Researcher: The target is the LtfC/p132/Gp6 beta-sandwich domain-containing protein, possibly just one domain of it: MIGNVAIVDRINLIQGQDLAHRWDVPAGDGLPAGTTVTLYMYSHNFSETLGIWPSIDVDTSGASFFIEAEDLEPIPAGARFRVYLIYPDSPKPRLVWILGTVSRQG

The starting nanobody, numbered sequentially along its chain, is: QVQLVESGGGLVQAGGSLRLSCAVSGRTSSIFFMGWFRQAPGKEREFVAGIVVSDDDTYVADSAKGRFTISRDNAKNSVYLQMDSLKPEDTALYYCAAIAKSGSSRFKDEKRYSYWGQGTQVTVSS

Modelled complex:
Amino acid sequence: MIGNVAIVDRINLIQGQDLAHRWDVPAGDGLPAGTTVTLYMYSHNFSETLGIWPSIDVDTSGASFFIEAEDLEPIPAGARFRVYLIYPDSPKPRLVWILGTVSRQG
Amino acid sequence: QVQLVESGGGLVQAGGSLRLSCAVSGRTSSIFFMGWFRQAPGKEREFVAGIVVSDDDTYVADSAKGRFTISRDNAKNSVYLQMDSLKPEDTALYYCAAIAKSGSSRFKDEKRYSYWGQGTQVTVSS
Repeated sequence: MIGNVAIVDRINLIQGQDLAHRWDVPAGDGLPAGTTVTLYMYSHNFSETLGIWPSIDVDTSGASFFIEAEDLEPIPAGARFRVYLIYPDSPKPRLVWILGTVSRQG
Repeated sequence: QVQLVESGGGLVQAGGSLRLSCAVSGRTSSIFFMGWFRQAPGKEREFVAGIVVSDDDTYVADSAKGRFTISRDNAKNSVYLQMDSLKPEDTALYYCAAIAKSGSSRFKDEKRYSYWGQGTQVTVSS
């Protein structure tokens, strides 16, 4: 396979509920030390960035996020999201790891 | 344990340029996002520009788009705001601010910033 293929996923939000989630990498060499993992949320047409969160930890098996409900309150259903990886060594590629949409149950 | 010190403010004629600097010291590895805010007399403090530390992704407020550029020099632990085509309405006290990695990601909301400088005055005469 040539080029990066992102995982397609969905983030479901509930009014008043924190978002706590971990994405795992497939088996293999894992994420190198020093990799950064960042979650972006956008308006449905990508015209605005609605929020940017660093992972709370990154290890060889994946990355975890914790986002308080207050910070998620303004994120509408239909928002888009992407999770970017930035590898530590030159040329420091920036890859879309995960992408998808936001749904809401309140 | 992060200290931010702005410099580079001053008096400039309309149409002129200034470059603001923000020196960052202390636990700089704890910073996720750097921003510039400004406050004109009698107005609320507003977001001007910001930069994601990990990948240098930048954001500029609509009022400054095309005129202001934010950049970062990791080797010098500094963030810069290049201000071109200055207008009298750009007159304000300009603040450098930072969001810690444990903080909120809503970078236009000043309440999400954990660290603030003391400000540098920019005055644009007509």

Modeller: All the structures and outcomes here are computed predictions, and none comes from an assay.

Researcher: Is predicted binding preserved, improved or reduced following V52T and S105P? Val52 in CDR2 rests against the target's Ile52, while Ser105 in CDR3 hydrogen-bonds to that residue's backbone and contacts target Trp53.

Modeller: Greatly reduced, with no reliable binding arrangement. Proline has no backbone NH to donate and threonine makes a greasy contact more polar, so either could be responsible.

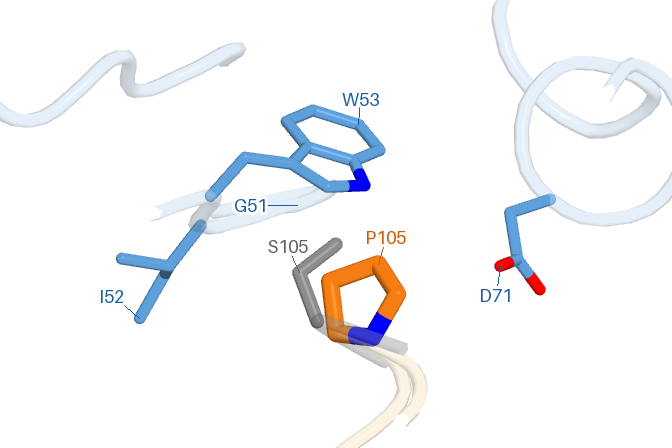
S105P beside target Gly51, Ile52, Trp53 and Asp71, with the old side chain gray, the new one orange and target residues blue. These views use one predicted model apiece and draw its polar contacts as dashes; the text goes by what most predictions agree on, which may be fewer bonds.

Researcher: Can S104R with R106E be regarded as beneficial in the model? In CDR3, Ser104 hydrogen-bonds to the target's Asp71, and Arg106 forms a salt bridge with it.

Modeller: No, it is predicted to be detrimental. Arg104 pairs with target Glu68, Glu70 and Asp71, but Glu106 only grazes the surface and binder Arg112 loses target Glu70. Adding negative charge near this acidic patch may outweigh the new bridges.

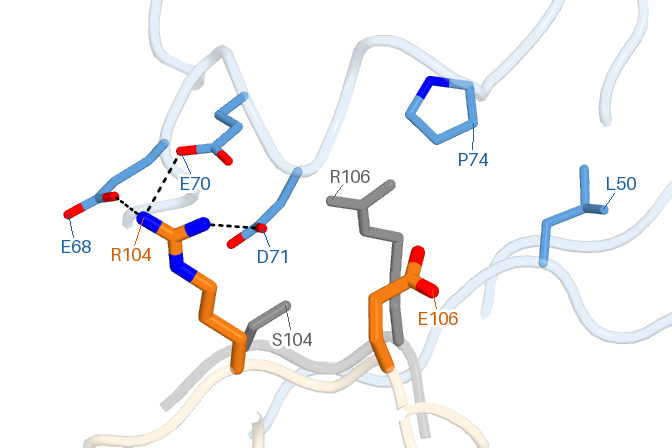
S104R and R106E with target Leu50, Glu68, Glu70, Asp71 and Pro74.

Researcher: I'd welcome your opinion on whether D57S with S105K pushes predicted affinity up or down. Asp57 in CDR2 brushes target Tyr40 and Arg94, and Ser105 lies against target Ile52 and Trp53.

Modeller: Down, and the complex cannot be placed with confidence. A long lysine may not fit so close to the target's strand, though the other swap could contribute.

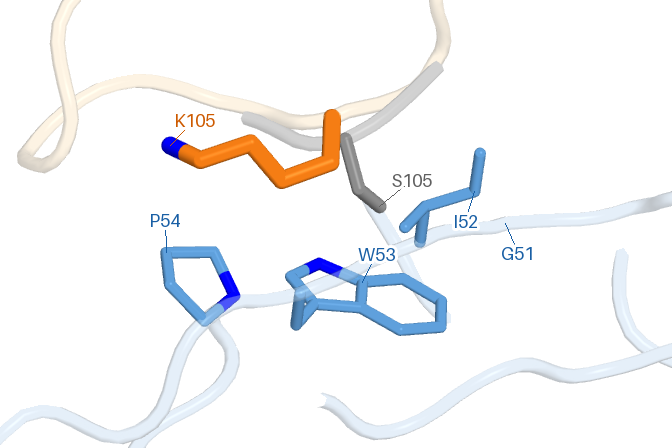
S105K near target Gly51, Ile52, Trp53 and Pro54.

Researcher: How does modelled binding fare with G103E and R112K, both in CDR3? Gly103 has no lasting contact, while Arg112 bridges to target Glu70 and Asp71.

Modeller: It is preserved, so the starting design stays. Glu103 finds no partner, and Lys112 keeps only the Asp71 bridge. That suggests the link to Glu70 is dispensable.

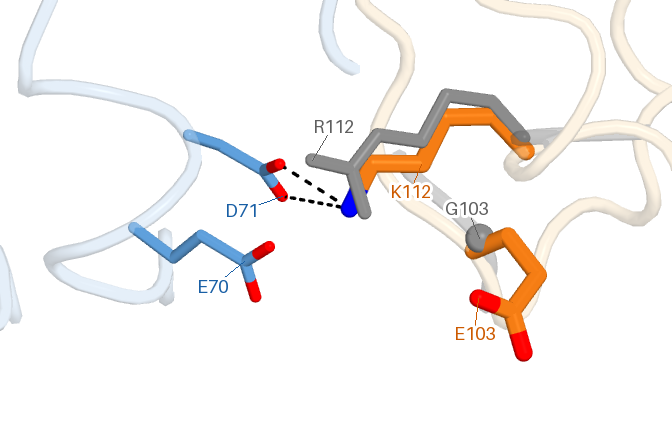
R112K and G103E with target Glu70 and Asp71.

Researcher: Are F32L and Y59L expected to help? Phe32 in CDR1 sits against target Thr38, Ile52, Trp53 and Pro54, and Tyr59 in CDR2 against target Thr49 and Ile52.

Modeller: No, they are expected to hurt, and no dependable pose emerges. Leucine is still hydrophobic, but may cover these strands less well than a broad, flat ring.

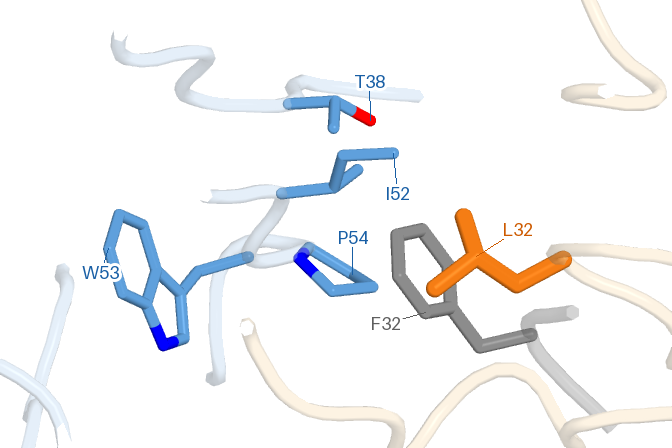
F32L with target Thr38, Ile52, Trp53 and Pro54.

Researcher: Do S104G and S105G move computed affinity up or down? They remove the serine side chains that meet target Asp71, Ile52 and Trp53.

Modeller: Up, making this the best design so far. Gly104 touches the target lightly, and Gly105 makes a backbone-to-backbone hydrogen bond with target Ile52. Binder Arg106 gains a bond to the backbone of target Asp71, and binder Lys108 a salt bridge with target Glu48. The glycines probably let the loop settle closely against the strand.

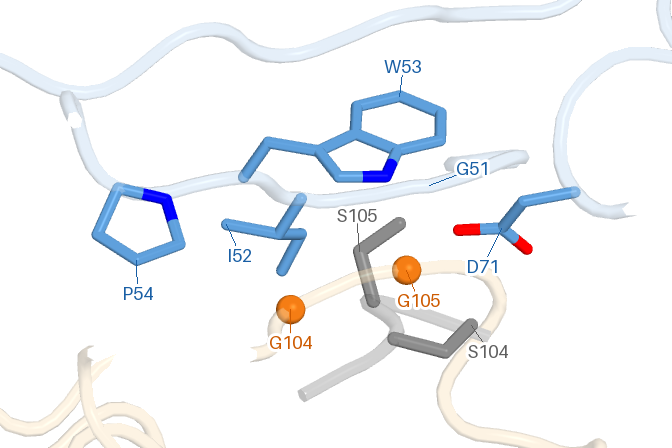
S104G and S105G with target Gly51, Ile52, Trp53, Pro54 and Asp71.

Researcher: Building on that, what happens to predicted binding with G105D and R112M? Gly105 holds the backbone bond to target Ile52, and Arg112 pairs with target Asp71.

Modeller: It is sharply reduced, leaving no credible pose. The variant adds an acid near the target's acidic patch and removes a base, so poor charge matching is a plausible cause.

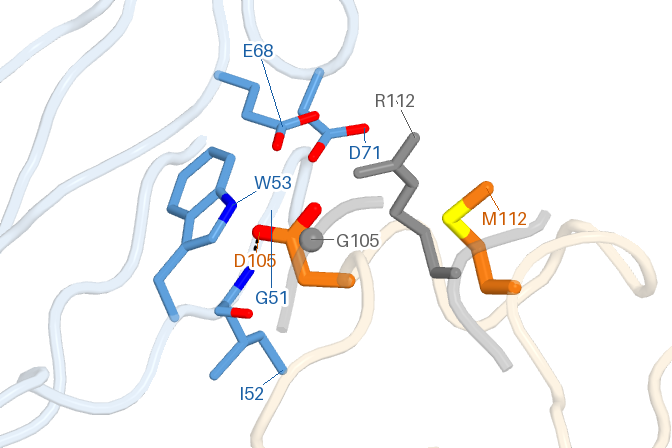
G105D and R112M near target Ile52, Trp53, Glu68 and Asp71.

Researcher: Would the model count F32R with R106Y as beneficial? Phe32 covers the target patch around Ile52 and Pro54, while Arg106 bonds to target Asp71 and leans on target Pro74.

Modeller: No, as highly detrimental, and the binder's placement becomes uncertain. Charge arrives on a largely nonpolar patch and leaves an acidic one, and either mismatch might do it.

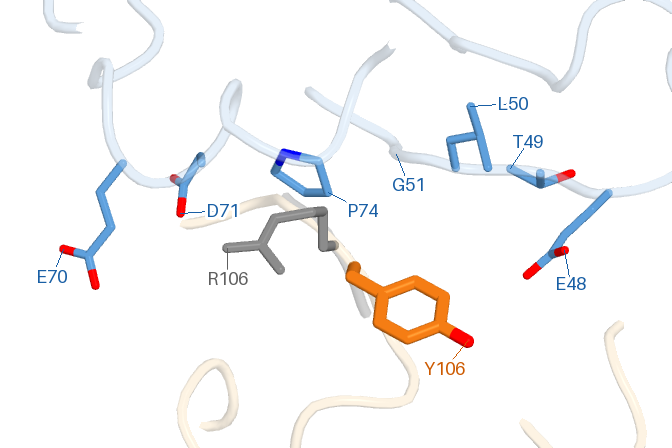
R106Y among target Glu48, Leu50, Glu70, Asp71 and Pro74.

Researcher: Which way do G105S and S114A push predicted affinity? Gly105 is bonded to the backbone of target Ile52, and Ser114 in CDR3 has no regular partner.

Modeller: Down. Ser105 keeps the backbone bond and adds a hydrogen bond to target Asp71, while Ala114 stays uninvolved. The contacts don't explain the decline well, but it hints that glycine at 105 matters for the loop's shape.

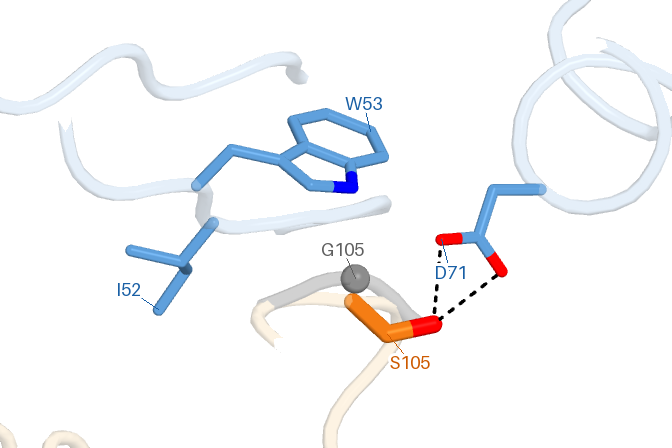
G105S with target Ile52, Trp53 and Asp71.

Researcher: Is modelled binding preserved, improved or reduced after F32Y and G105A? These add a hydroxyl to the ring against target Thr38, Ile52, Trp53 and Pro54, and a methyl beside the backbone bond to Ile52.

Modeller: Reduced by a wide margin. Ala105 retains that bond, but Tyr32 no longer sits against target Thr38 or Trp53. There may be little spare room at one or both positions.

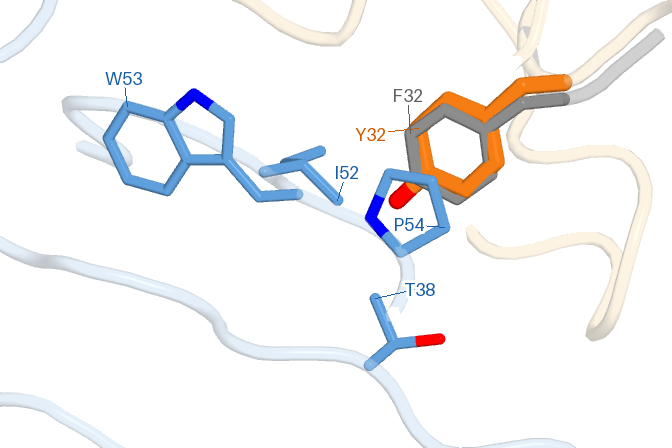
F32Y with target Thr38, Ile52, Trp53 and Pro54.

Researcher: Are Y59R and G105P favorable in the predictions? Tyr59 rests on target Thr49 and Ile52, and Gly105 bonds to the backbone of Ile52.

Modeller: No, unfavorable. Arg59 hydrogen-bonds to target Thr49 and contacts Tyr40, while Pro105 meets target Trp53 and Asp71. Both let go of target Ile52, and the new contacts apparently cannot compensate.

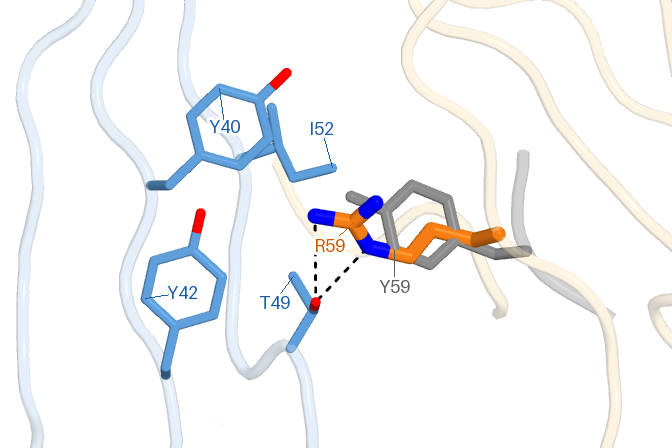
Y59R with target Tyr40, Tyr42, Thr49 and Ile52.

Researcher: What is your view of F32K with V52N: expected affinity up or down? Phe32 lies over the target's Ile52 patch, and Val52 now just skims target Tyr40 and Ile52.

Modeller: Far down, without a trustworthy pose. Burying polar groups against a mostly hydrophobic surface costs them their water, which is the likely problem.

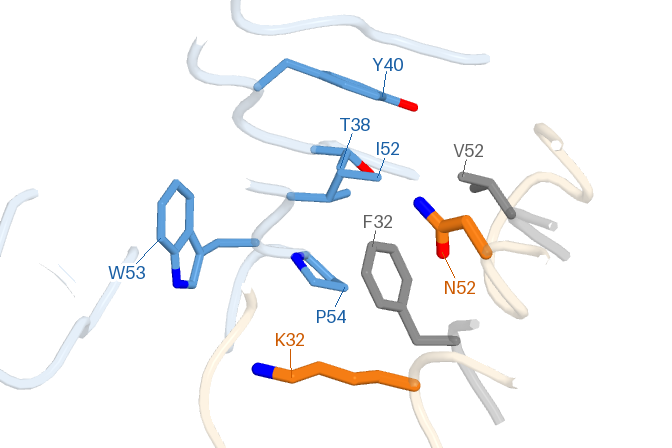
F32K and V52N near target Thr38, Tyr40, Ile52, Trp53 and Pro54.

Researcher: Does predicted binding change with S54R and G103N? Ser54 in CDR2 has a faint contact with target Ile86, and Gly103 with target Trp53.

Modeller: It is preserved, and the swaps are not kept. Arg54 lies along target Thr36 and Ile86 and hydrogen-bonds to the backbone of Ile86 and Tyr87. Asn103 grazes target Asp71, and binder Phe32 loses target Trp53. Gains and losses may simply cancel.

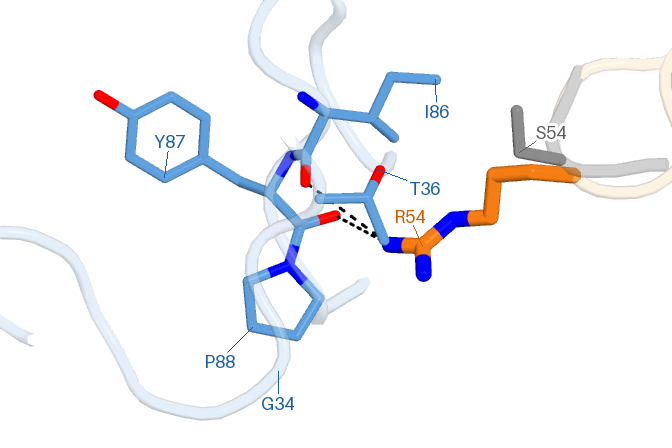
S54R with target Thr36, Ile86, Tyr87 and Pro88.

Researcher: Can D57Q with K108Y be considered a computed benefit? Asp57 brushes target Tyr40, and Lys108 in CDR3 forms a salt bridge with target Glu48.

Modeller: No, it is predicted to be inconsequential, so neither swap is carried forward. Gln57 contacts target Arg94, while Tyr108 gives up the bridge and skims target Thr49 and Leu50. That bridge seems replaceable.

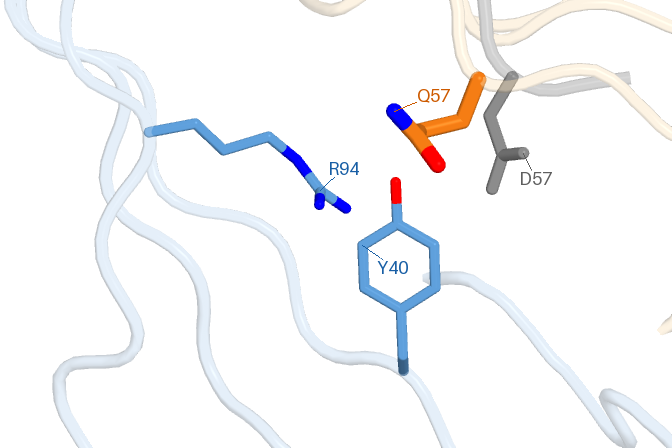
D57Q with target Tyr40 and Arg94.

Researcher: Do S54D and A100D raise or lower predicted affinity? Ser54 is just within reach of target Ile86, and Ala100 in CDR3 makes no persistent contact.

Modeller: They raise it, and this becomes the best design so far. Asp54 only grazes target Thr36, and Asp100 has no steady partner. The contacts offer no explanation, and neither swap can take the credit alone.

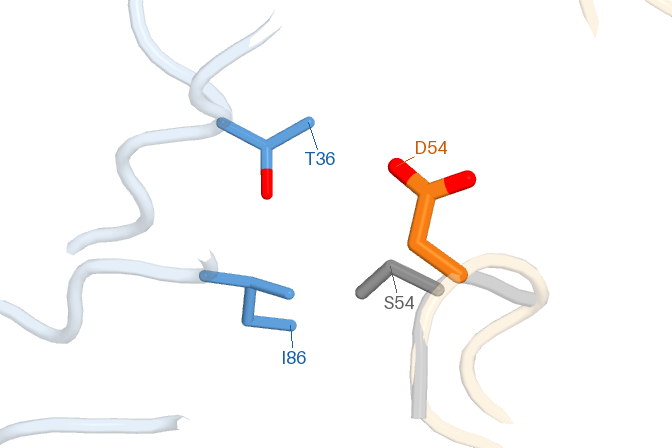
S54D with target Thr36 and Ile86.

Researcher: From there, is modelled binding preserved, improved or reduced by Y59S and G104I? Tyr59 covers target Thr49 and Ile52, while Gly104 lightly touches target Ile52, Trp53, Pro54 and Asp71.

Modeller: Severely reduced. Ser59 loses hold of the target, Ile104 makes only glancing contacts, and binder Arg106 loses a bond to the backbone of target Asp71. The missing ring and a stiffer, bulkier loop could both contribute.

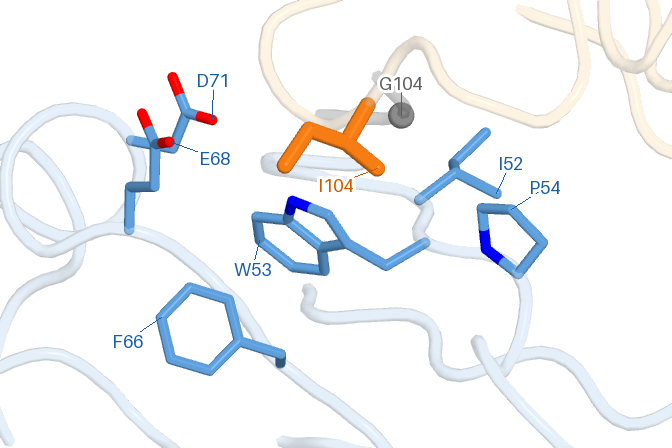
G104I with target Ile52, Trp53, Pro54, Glu68 and Asp71.

Researcher: Are G103K and F107K predicted to benefit the interface? Gly103 skims target Trp53 and Asp71, and Phe107 in CDR3 rests against target Thr49 and Ile52.

Modeller: No, they are predicted to do major harm. Lys103 grazes target Pro54, and Lys107 bonds to the backbone of target Thr49 but abandons Ile52. Binder Lys108 also loses its bridge. Since earlier variants tolerate polar residues at 103, I suspect the lost hydrophobic cover at 107.

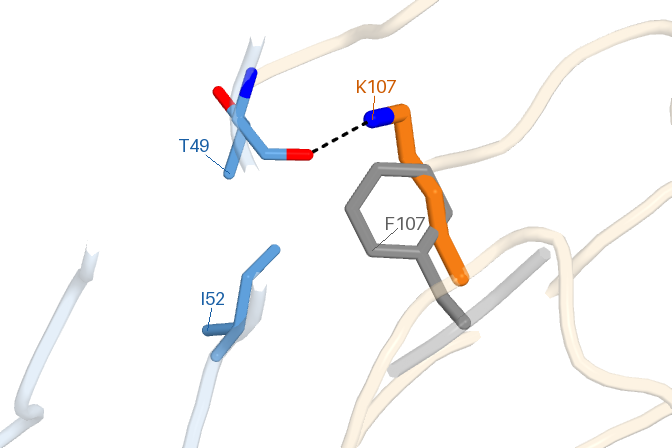
F107K with target Thr49 and Ile52.

Researcher: Would you expect K101F with G105I to send affinity up or down? Lys101 in CDR3 brushes target Pro54, and Gly105 bonds to the backbone of target Ile52.

Modeller: Steeply down in the prediction, with no convincing pose. A branched side chain at 105 probably obstructs the close backbone approach, though Phe101 may share the blame.

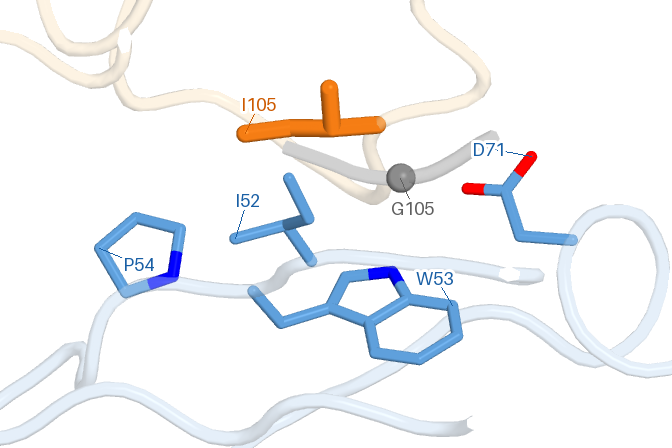
G105I near target Ile52, Trp53, Pro54 and Asp71.

Researcher: Is predicted binding preserved, improved or reduced following F33I and F107I? Phe33 in CDR1 hardly reaches target Ile52, while Phe107 sits against it and target Thr49.

Modeller: Improved, and both swaps are kept. The two isoleucines nestle against target Ile52, joined by binder Val52. Binder Asp54 settles on target Thr36 and binder Asp55 gains a hydrogen bond to target Thr38, although binder Arg106 leaves target Asp71 and Pro74. Smaller hydrophobic side chains may allow a snugger fit.

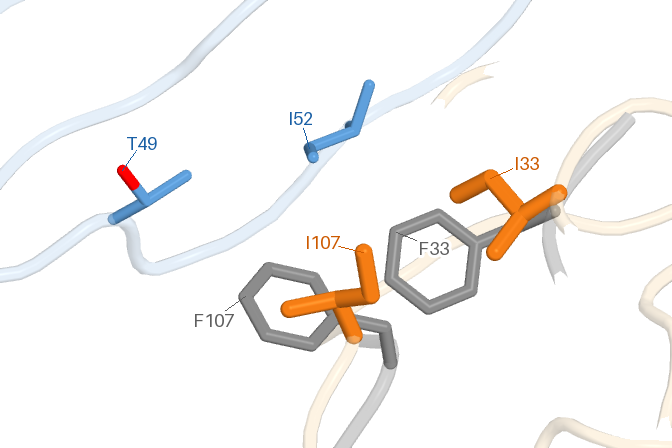
F33I and F107I with target Thr49 and Ile52.

Researcher: Which design is best overall?

Modeller: That one, carrying F33I, S54D, A100D, S104G, S105G and F107I. It is predicted to bind far better than the start, with a confidently modelled interface.

Its sequence is: QVQLVESGGGLVQAGGSLRLSCAVSGRTSSIFIMGWFRQAPGKEREFVAGIVVDDDDTYVADSAKGRFTISRDNAKNSVYLQMDSLKPEDTALYYCAAIDKSGGGRIKDEKRYSYWGQGTQVTVSS

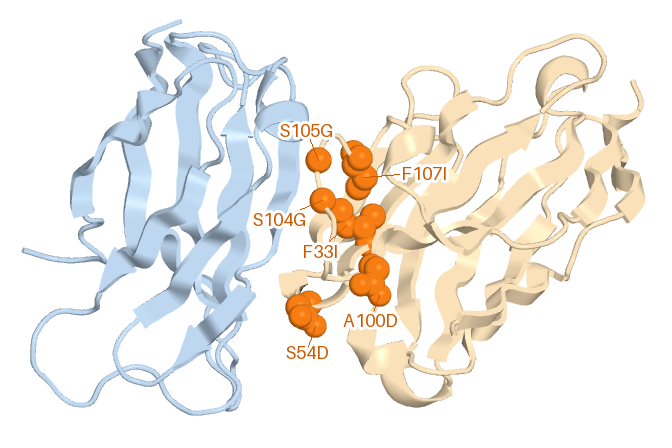
The whole final complex, with the target pale blue, the binder pale orange and side chains that differ from the start as orange spheres.

Researcher: What does this target want from a binder?

Modeller: The predictions favor hydrophobic cover around the target's Ile52, supplied by binder Phe32, Ile33, Val52, Tyr59 and Ile107. They also favor glycines at binder positions 104 and 105, with the backbone of 105 bonded to that same Ile52.

Polar contacts surround this core. Binder Asp55 hydrogen-bonds to target Thr38 and Tyr40 and pairs with Arg94, while binder Asp57 also bonds to Tyr40. Positive charge suits binder positions 106 and 112, whose arginines end up paired with target Glu48 and Asp71 respectively. Binder positions 54, 57, 103 and 108 appear more forgiving.

The predictions disfavor replacing the binder's Phe32 or Tyr59, putting polar residues at its positions 52 and 107, adding a side chain at 105 or bulk at 104, and removing the positive charges facing the target's acids. Because every swap comes paired with another, these preferences for single positions remain inferences.